# Side-chain swaps in a minibinder against KaiB

The target is the circadian clock protein KaiB from Mucilaginibacter conchicola.

Target sequence: MSDWEQQAEDETFDLRLFVAGTSPVSIRAINNLKSILDEYSSGQYNLEIIDAHQQPTLARDENITALPMLIKKAPNPKRLLVGDMSDRSKVLRGLGINQ

Starting binder: PPSLDEILDKMYDNAKAKGYPPVENMSKEEFKKKFKEQLSKFDGEVDFFGVDGVDPLIVLERQ

Predicted starting complex, target first:
């Protein structure tokens, strides 16, 4: 398998979602985001879910000031999405999907 | 679309309504200033979604 010429087909999102433990808003954000990604990304995404209560140093290093917070690290441009991801249209726009 | 100030006003009000007290009895103005300063450090674009689903939380300093 060739790994070096995939950018035309490779829309793999590199995503990091910071949440506050198992709070209701955190659970909604996880579920909403996964639902959107499964529907529109065809499973081509890397999603890391980070509990800011268990890894506060990592949340501080990323300048997390509110939760939930989704950071799209790739593909460019980088995006910072704040909230429970309940507005599907805004999440898709922020990720650059369905333009 | 709502301005950043309108979004932050609602975030503070929602947190208070949900029983998340502002850290150290932070005023709305102080909360908004700290939030804006933190966001300005991000080297990309910032989007806000569902302000009803955002809890203001300042990550505690490591001891």
């Amino acid at each position: 398998m060739s790994d070096w010429e995939q950018q035309a087909e490779d829309e793999t999102f590199d995503l990091r979602l910071f949440v506050a433990g198992t709070s209701p808003v955190s659970i909604r954000a996880i579920n909403n985001l996964k639902s959107i990604l499964d529907e529109y990304s065809s499973g081509q995404y890397n999603l890391e879910i980070i509990d800011a209560h268990q890894q506060p140093t990592l949340a501080r290093d990323e300048n997390i000031t509110a939760l939930p917070m989704l950071i799209k690290k790739a593909p460019n441009p980088k995006r910072l999405l704040v909230g429970d991801m309940s507005d599907r249209s805004k999440v898709l726009r922020g990720l650059g999907i369905n333009q | 679309p709502p301005s950043l100030d309108e979004i932050l006003d609602k975030m503070y009000d929602n947190a208070k309504a949900k029983g998340y007290p502002p850290v150290e009895n932070m005023s709305k103005e102080e909360f908004k200033k700290k939030f804006k300063e933190q966001l300005s450090k991000f080297d990309g674009e910032v989007d806000f979604f569902g302000v009803d689903g955002v809890d203001p939380l300042i990550v505690l300093e490591r001891q």

All structures and binding outcomes here come from computation, and none has been measured.

## The binder's helices and long loop

The first candidate swaps the binder's Met11 to Phe, Lys18 to Glu and Leu39 to Val, all in helices. Their original contacts are unknown, since the starting design cannot be placed reliably on KaiB. Predicted affinity is essentially unchanged. The placement stays uncertain, and the starting design remains the incumbent, the design on which each candidate is built.

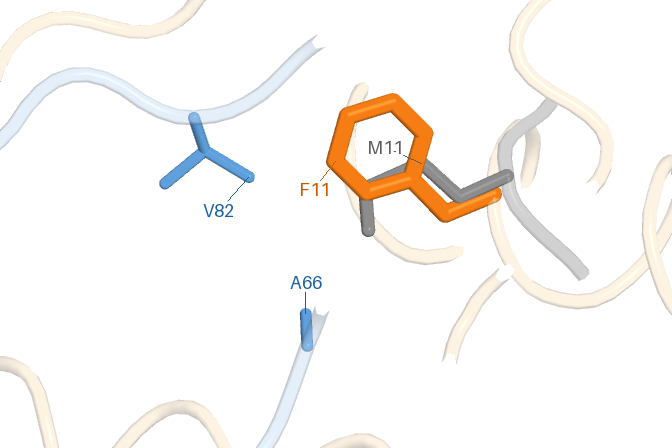
Met11 to Phe, with the old side chain gray, the new one orange, and target Ala66 and Val82 blue. Each close-up shows one of several predicted models, with close polar atoms joined by dashes; only those that persist from model to model count as bonds in the text.

Next come Gly50 to Asn, Gly53 to Glu and Asp55 to Ile, loop positions likewise without known partners. The calculation strongly favors this candidate, which becomes the incumbent. Asn50 hydrogen-bonds to target Asp84 and Ser86, Glu53 touches target Val25 and forms a salt bridge with Arg28, and Ile55 pairs its backbone with that of target Leu67. Replacing flexible glycines may also steady the loop, but no swap can be credited alone.

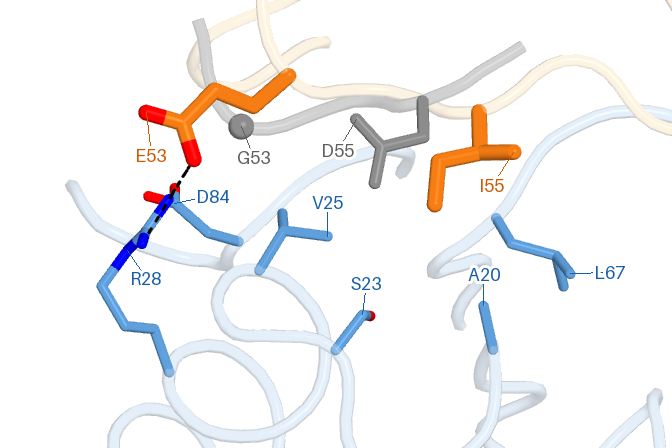
Asp55 to Ile and Gly53 to Glu, with target Val25, Arg28 and Leu67.

Glu45 to Asn, Leu57 to Tyr and Val59 to Pro follow. On the target, Glu45 pairs with Arg79, Val59 touches Arg60, and Leu57 lies against Ile64 and Leu67 while bonding to the Thr65 backbone. Predicted affinity is higher, and all three swaps carry forward. Asn45 trades the salt bridge for hydrogen bonds to KaiB's backbone at Lys78 and Leu80, and Pro59 still meets Arg60. Tyr57 keeps leucine's contacts and adds target Ala52 and Ala59, probably filling this largely nonpolar patch better.

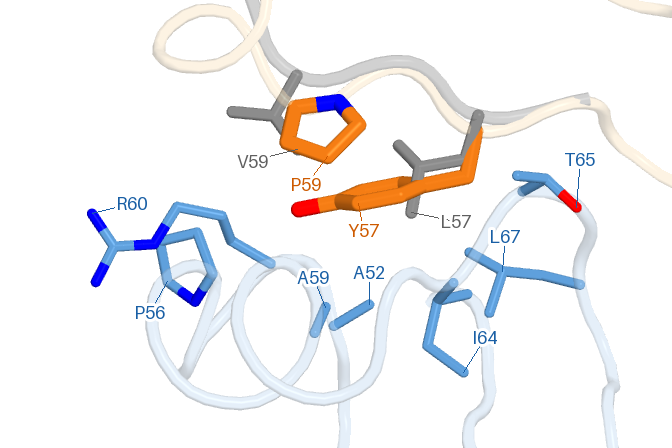
Leu57 to Tyr and Val59 to Pro, with target Ala52, Ala59, Arg60, Ile64 and Leu67.

Glu53 to Leu and Glu61 to Lys replace the salt-bridge partners of target Arg28 and Arg60. The calculation shows no real preference, so the incumbent stays. Both bridges vanish, while Leu53 still touches target Val25. These charge pairs seem to contribute little, as is common where water competes for them.

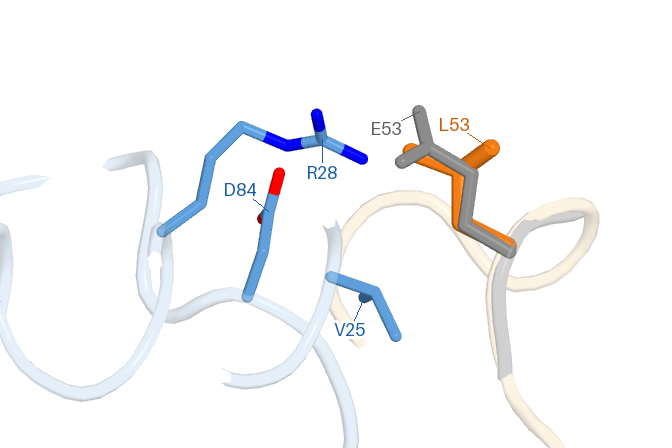
Glu53 to Leu, with target Val25 and Arg28.

## The paired strand and the contacts around target Thr65

The next candidate combines Asp47 to Leu, Phe48 to Arg and Glu53 to Asp. Asp47 bridges to target Arg79 and pairs with the backbone of Leu80 and Val82. Phe48 rests on target Val82, and Glu53 meets Val25 and Arg28. Predicted affinity is lower. Asp53 preserves its contacts, but Leu47 shifts to target Leu81 and Gly94, Arg48 makes little contact, and the binder's Asn45 loses its hold. Disturbed strand pairing is the likely cause.

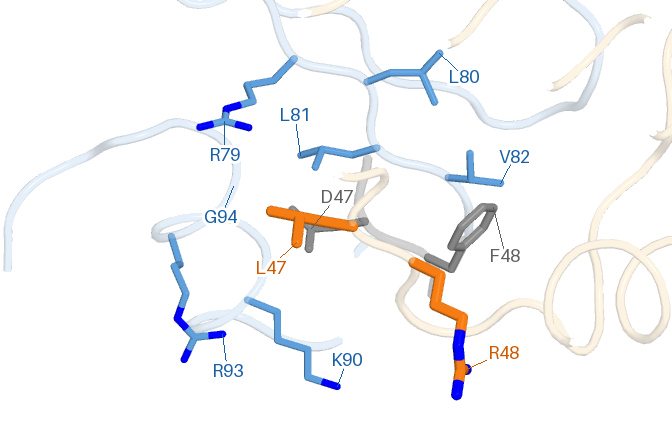
Asp47 to Leu and Phe48 to Arg, with target Arg79 through Val82, Lys90 and Gly94.

Lys34 to Arg changes a helix residue that grazes target Thr65, and Asp43 to Asn changes a loop residue with no lasting partner. The pair is favored by the calculation and gives the new incumbent. Arg34 settles against Thr65, while Asn43 stays free. The broader arginine tip may pack better, though removing the charge at 43 could also matter.

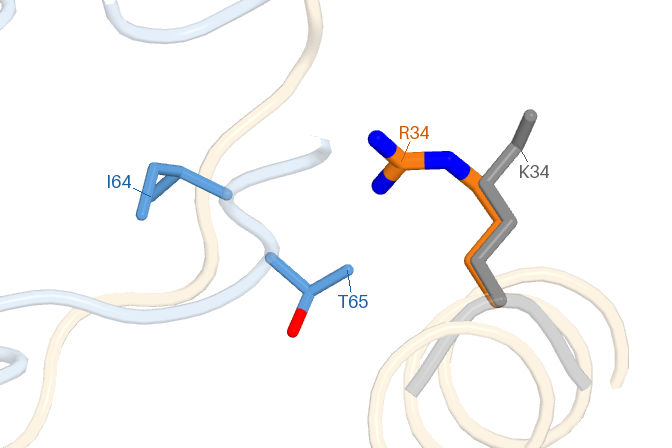
Lys34 to Arg, with target Ile64 and Thr65.

Glu37 to Lys, Gln38 to Ile and Leu60 to Asp come together. Glu37 has no stable contact, Leu60 touches target Pro56, and Gln38 hydrogen-bonds to target Asn63 and Thr65 while lying against Met69 and Leu80. The calculation disfavors the set. Lys37 stays unengaged, Asp60 leaves Pro56, and the binder's Arg34 and Phe35 slip off Thr65. Ile38 retains some packing, but its side chain cannot hydrogen-bond, which plausibly loosens the helix.

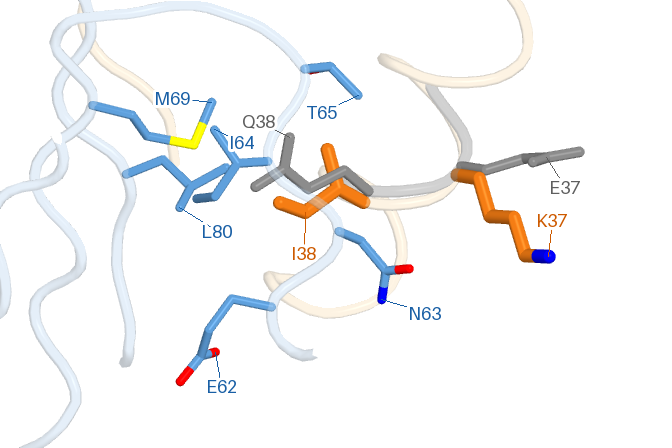
Gln38 to Ile and Glu37 to Lys, with target Asn63, Thr65, Met69 and Leu80.

Phe48 to Lys, Ile55 to Thr and Tyr57 to Asn alter residues that meet, respectively, KaiB's Val82, its Leu67 backbone and its patch around Ile64. Predicted affinity is far lower. The binder no longer has a dependable placement, so new contacts cannot be read. Losing so much hydrophobic surface at once is a likely explanation.

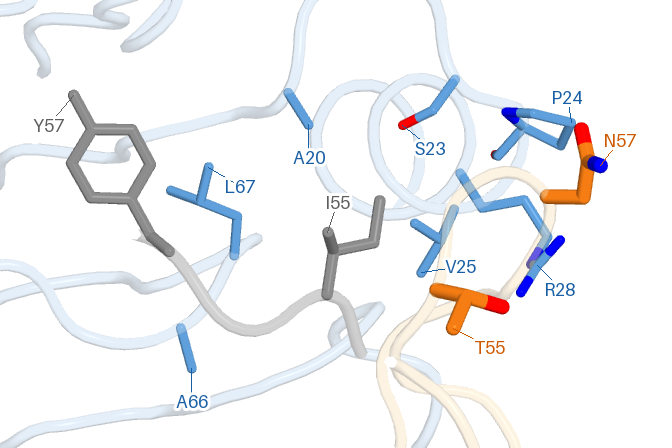
Tyr57 to Asn and Ile55 to Thr, laid onto the incumbent's pose, with target Val25, Ala66 and Leu67.

Within the strand, Phe48 to Ala accompanies Phe49 to Leu. Phe48 covers target Val82, and Phe49 nestles among target Leu81, Gly83, Met85, Asp87, Lys90 and Val91. This candidate is heavily disfavored. Both positions keep their backbone bonds, but Ala48 loses Val82, and Leu49 packs only against Leu81, Met85 and Lys90. Backbone pairing apparently needs support from large side chains.

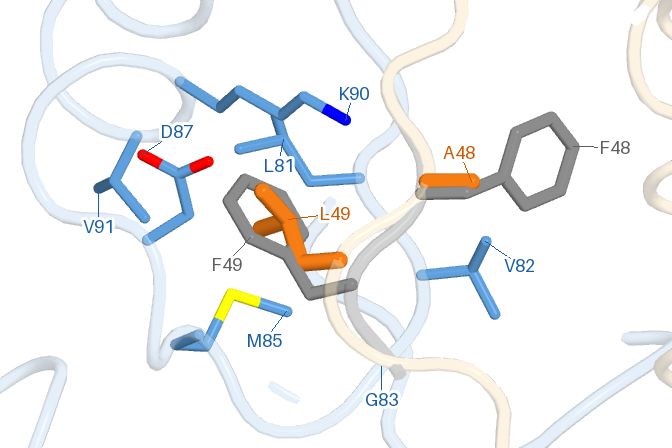
Phe49 to Leu and Phe48 to Ala, with target Leu81, Val82, Met85 and Val91.

## The third helix and its neighbors

Phe35 to Ser, Gln38 to Phe and Leu60 to Ile are next. Phe35 lies on target Thr65 and Val82, Gln38 bonds to Asn63 and Thr65, and Leu60 meets Pro56. Predicted affinity falls sharply. Ser35 only brushes Thr65, Phe38 packs without hydrogen bonds, and Ile60 has no steady partner. The helix probably suffers from losing packing and polar anchoring together.

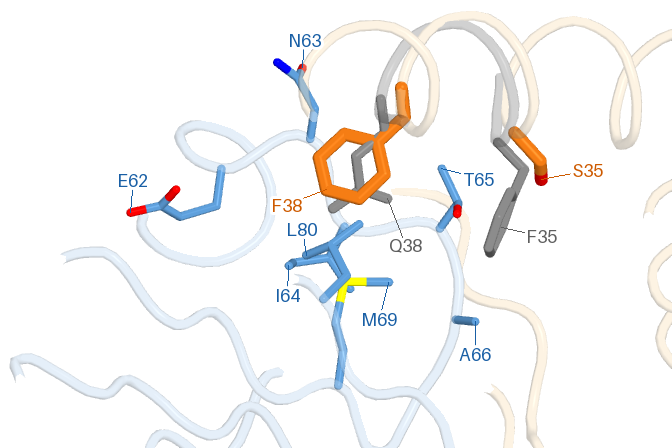
Gln38 to Phe and Phe35 to Ser, with target Asn63, Thr65, Met69 and Leu80.

Another candidate makes Gln38 to Asn, Lys41 to Ser and Val46 to Gly. Gln38 spans target Asn63 and Thr65, Lys41 skims Asn63, and Val46 sits on target Leu80. The calculation disfavors it. Asn38 still bonds to Asn63 but seems too short to reach Thr65. Ser41 is unengaged, and Gly46 nearly loses Leu80, which may add to the cost.

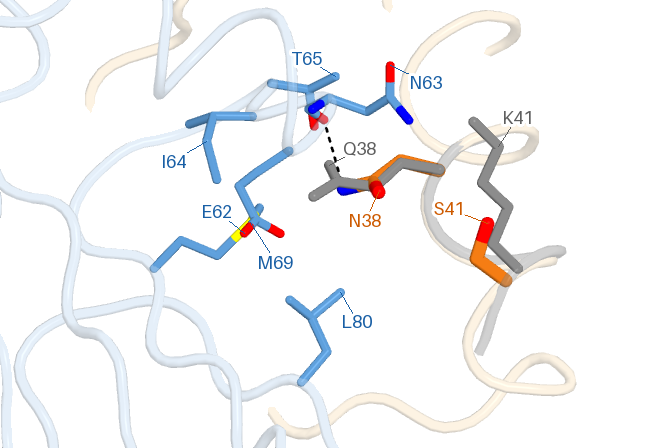
Gln38 to Asn and Lys41 to Ser, with target Asn63 and Thr65.

Gln38 to Ile and Leu60 to Asp now return without the swap at 37, replacing the same partners of target Asn63, Thr65 and Pro56. Predicted affinity is lower. Ile38 touches target Asn63, Met69 and Leu80 without hydrogen bonds, and Asp60 finds no lasting contact. This pair is thus disfavored even without Lys37.

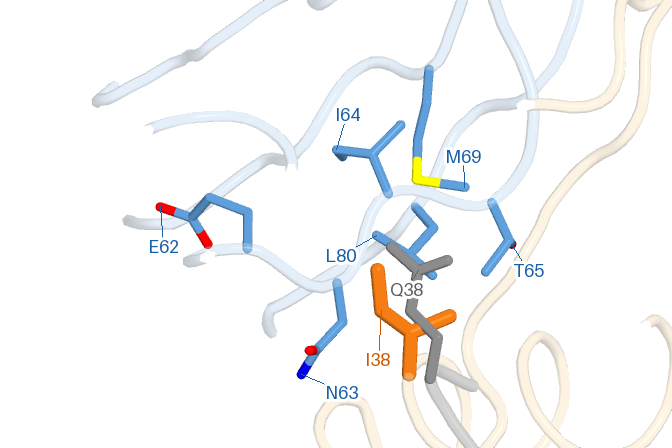
Gln38 to Ile, with target Asn63, Thr65, Met69 and Leu80.

Phe31 to Ile, Val46 to Ile and Glu61 to Gln follow. Val46 rests on target Leu80, while Phe31 and Glu61 lightly touch target Thr65 and Arg60, respectively. The calculation strongly disfavors the combination. Ile46 adds contacts with target Arg79 and Val82, Ile31 and Gln61 disengage, and the binder's Phe49 loses its backbone bond to target Asp84. These modest shifts do not explain so large a drop.

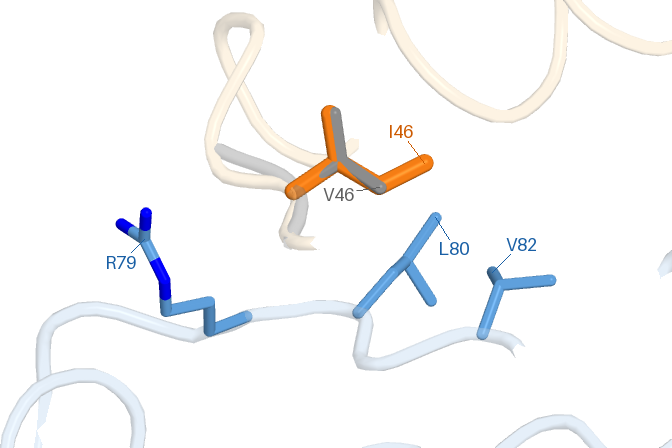
Val46 to Ile, with target Arg79, Leu80 and Val82.

Phe31 to Leu, Phe49 to Met and Tyr57 to Val replace rings that sit, respectively, near KaiB's Thr65, in its Leu81 and Met85 pocket, and on its Ile64 patch. Predicted affinity is much lower. Leu31 stays marginal and Met49 keeps most contacts, but Val57 loses target Ala52, Ala59 and Ile64. The binder's Gln38 also gives up its bonds to the backbone of Asn63 and Thr65. Poorer filling at 57 may be part of the cause.

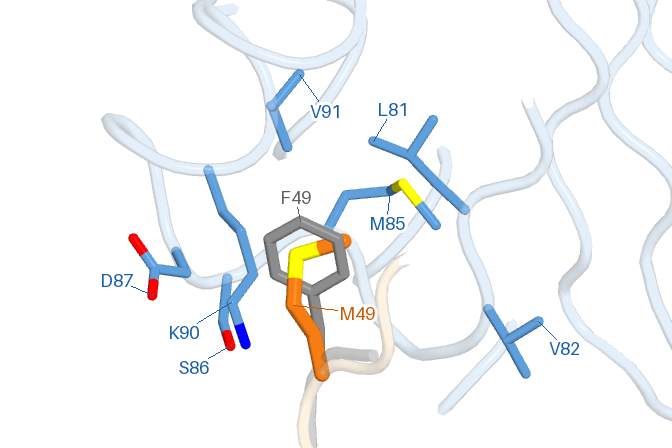
Phe49 to Met, with target Leu81, Met85, Lys90 and Val91.

Gln38 to Ile is then paired with Arg62 to Pro. Gln38 holds target Asn63 and Thr65, whereas Arg62 has no regular partner. The candidate is disfavored. Pro62 stays free, Ile38 packs without hydrogen bonds, and the binder's Arg34 and Phe35 again leave Thr65. The recurring pattern implicates the loss of glutamine, although that swap is never made alone.

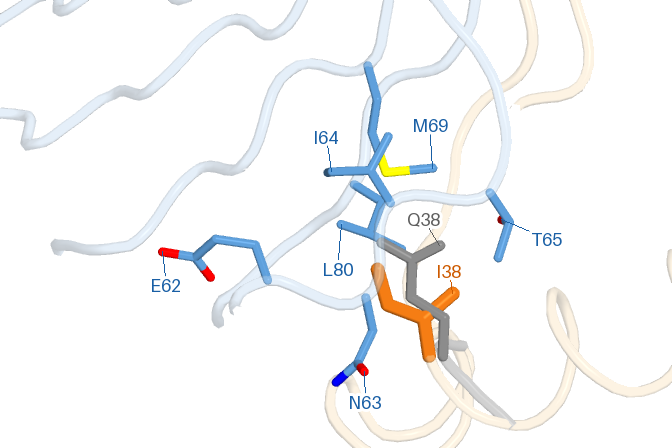
Gln38 to Ile, beside target Asn63, Thr65 and Met69.

## The loop facing target Lys78 and Arg79

Phe35 to Met comes with Asn45 to Phe. Phe35 contacts target Thr65 and Val82, and Asn45 bonds to the backbone of target Lys78 and Leu80. Predicted affinity drops. Met35 exchanges Val82 for target Ala66, Phe45 reaches target Pro77 but loses the Lys78 bond, and the binder's Asp47 loses its bridge to Arg79. The new packing seemingly fails to repay these losses.

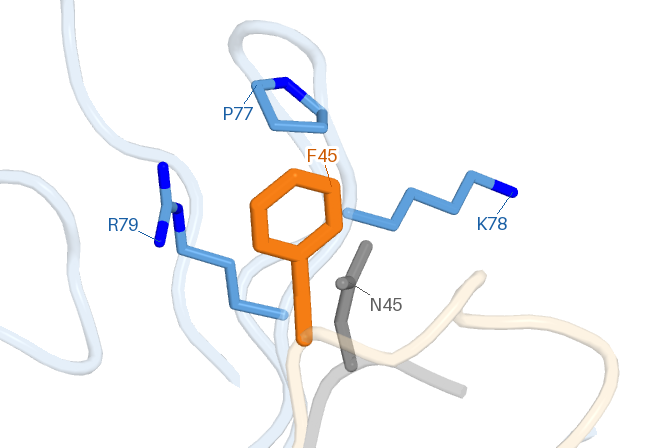
Asn45 to Phe, with target Pro77, Lys78 and Arg79.

Asn45 to Glu restores the starting residue where asparagine meets target Lys78, Arg79 and Leu80, and Arg62 to Pro changes an unengaged position. The calculation disfavors the pair. Glu45 regains the Arg79 salt bridge and makes backbone bonds to Lys78 and Leu80, Pro62 grazes target Arg60, and the binder's Phe35 leaves target Thr65. The contacts offer no clear explanation, and either swap could be responsible.

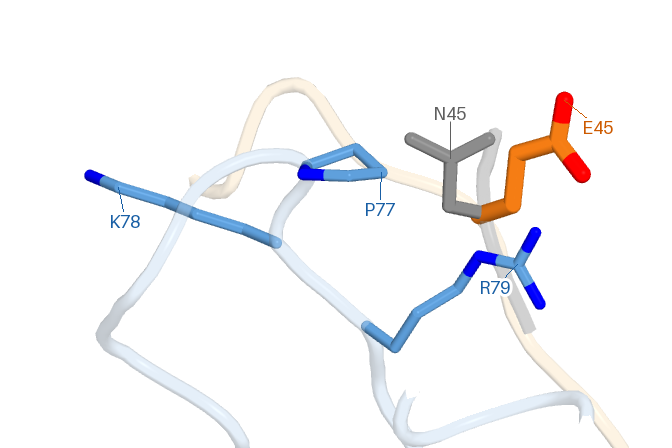
Asn45 to Glu, with target Pro77, Lys78 and Arg79.

## The whole interface

The best design carries Lys34 to Arg, Asp43 to Asn, Glu45 to Asn, Gly50 to Asn, Gly53 to Glu, Asp55 to Ile, Leu57 to Tyr and Val59 to Pro. Its predicted affinity is far higher than the starting design's, and its interface is modelled with confidence.

Final binder: PPSLDEILDKMYDNAKAKGYPPVENMSKEEFKKRFKEQLSKFNGNVDFFNVDEVIPYIPLERQ

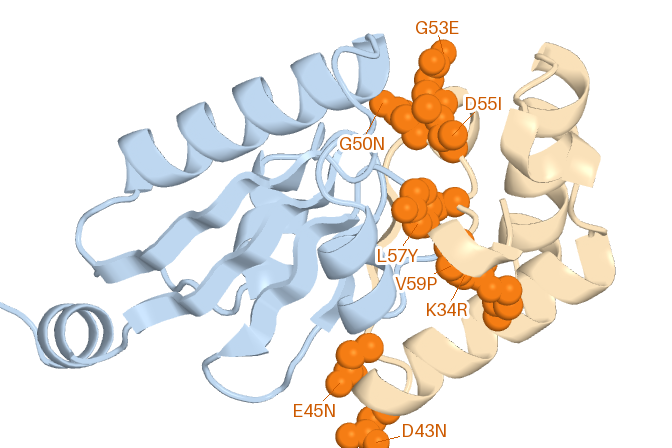
The final complex, with KaiB pale blue, the binder pale orange, and side chains that differ from the start as orange spheres.

The predictions favor a binder strand, Asp47 through Phe49, paired with KaiB's backbone from Leu80 to Asp84, with aromatic bulk at 48 and 49. Flanking it, Asn45 and Asn50 supply hydrogen bonds. In the loop, they favor Ile55 bonded to the backbone of target Leu67 and a large ring, Tyr57, on the nearby nonpolar patch. In the helix, they favor the long amide of Gln38 reaching target Asn63 and Thr65, supported by Arg34 and Phe35. The binder's Phe42 also packs around target Ile71 and Leu80, but is untested.

Because the swaps come in groups, each preference is an inference. The calculations argue against trimming the interface rings, disrupting strand pairing, or making position 38 shorter or nonpolar, and they place little value on salt bridges from binder positions 53 and 61.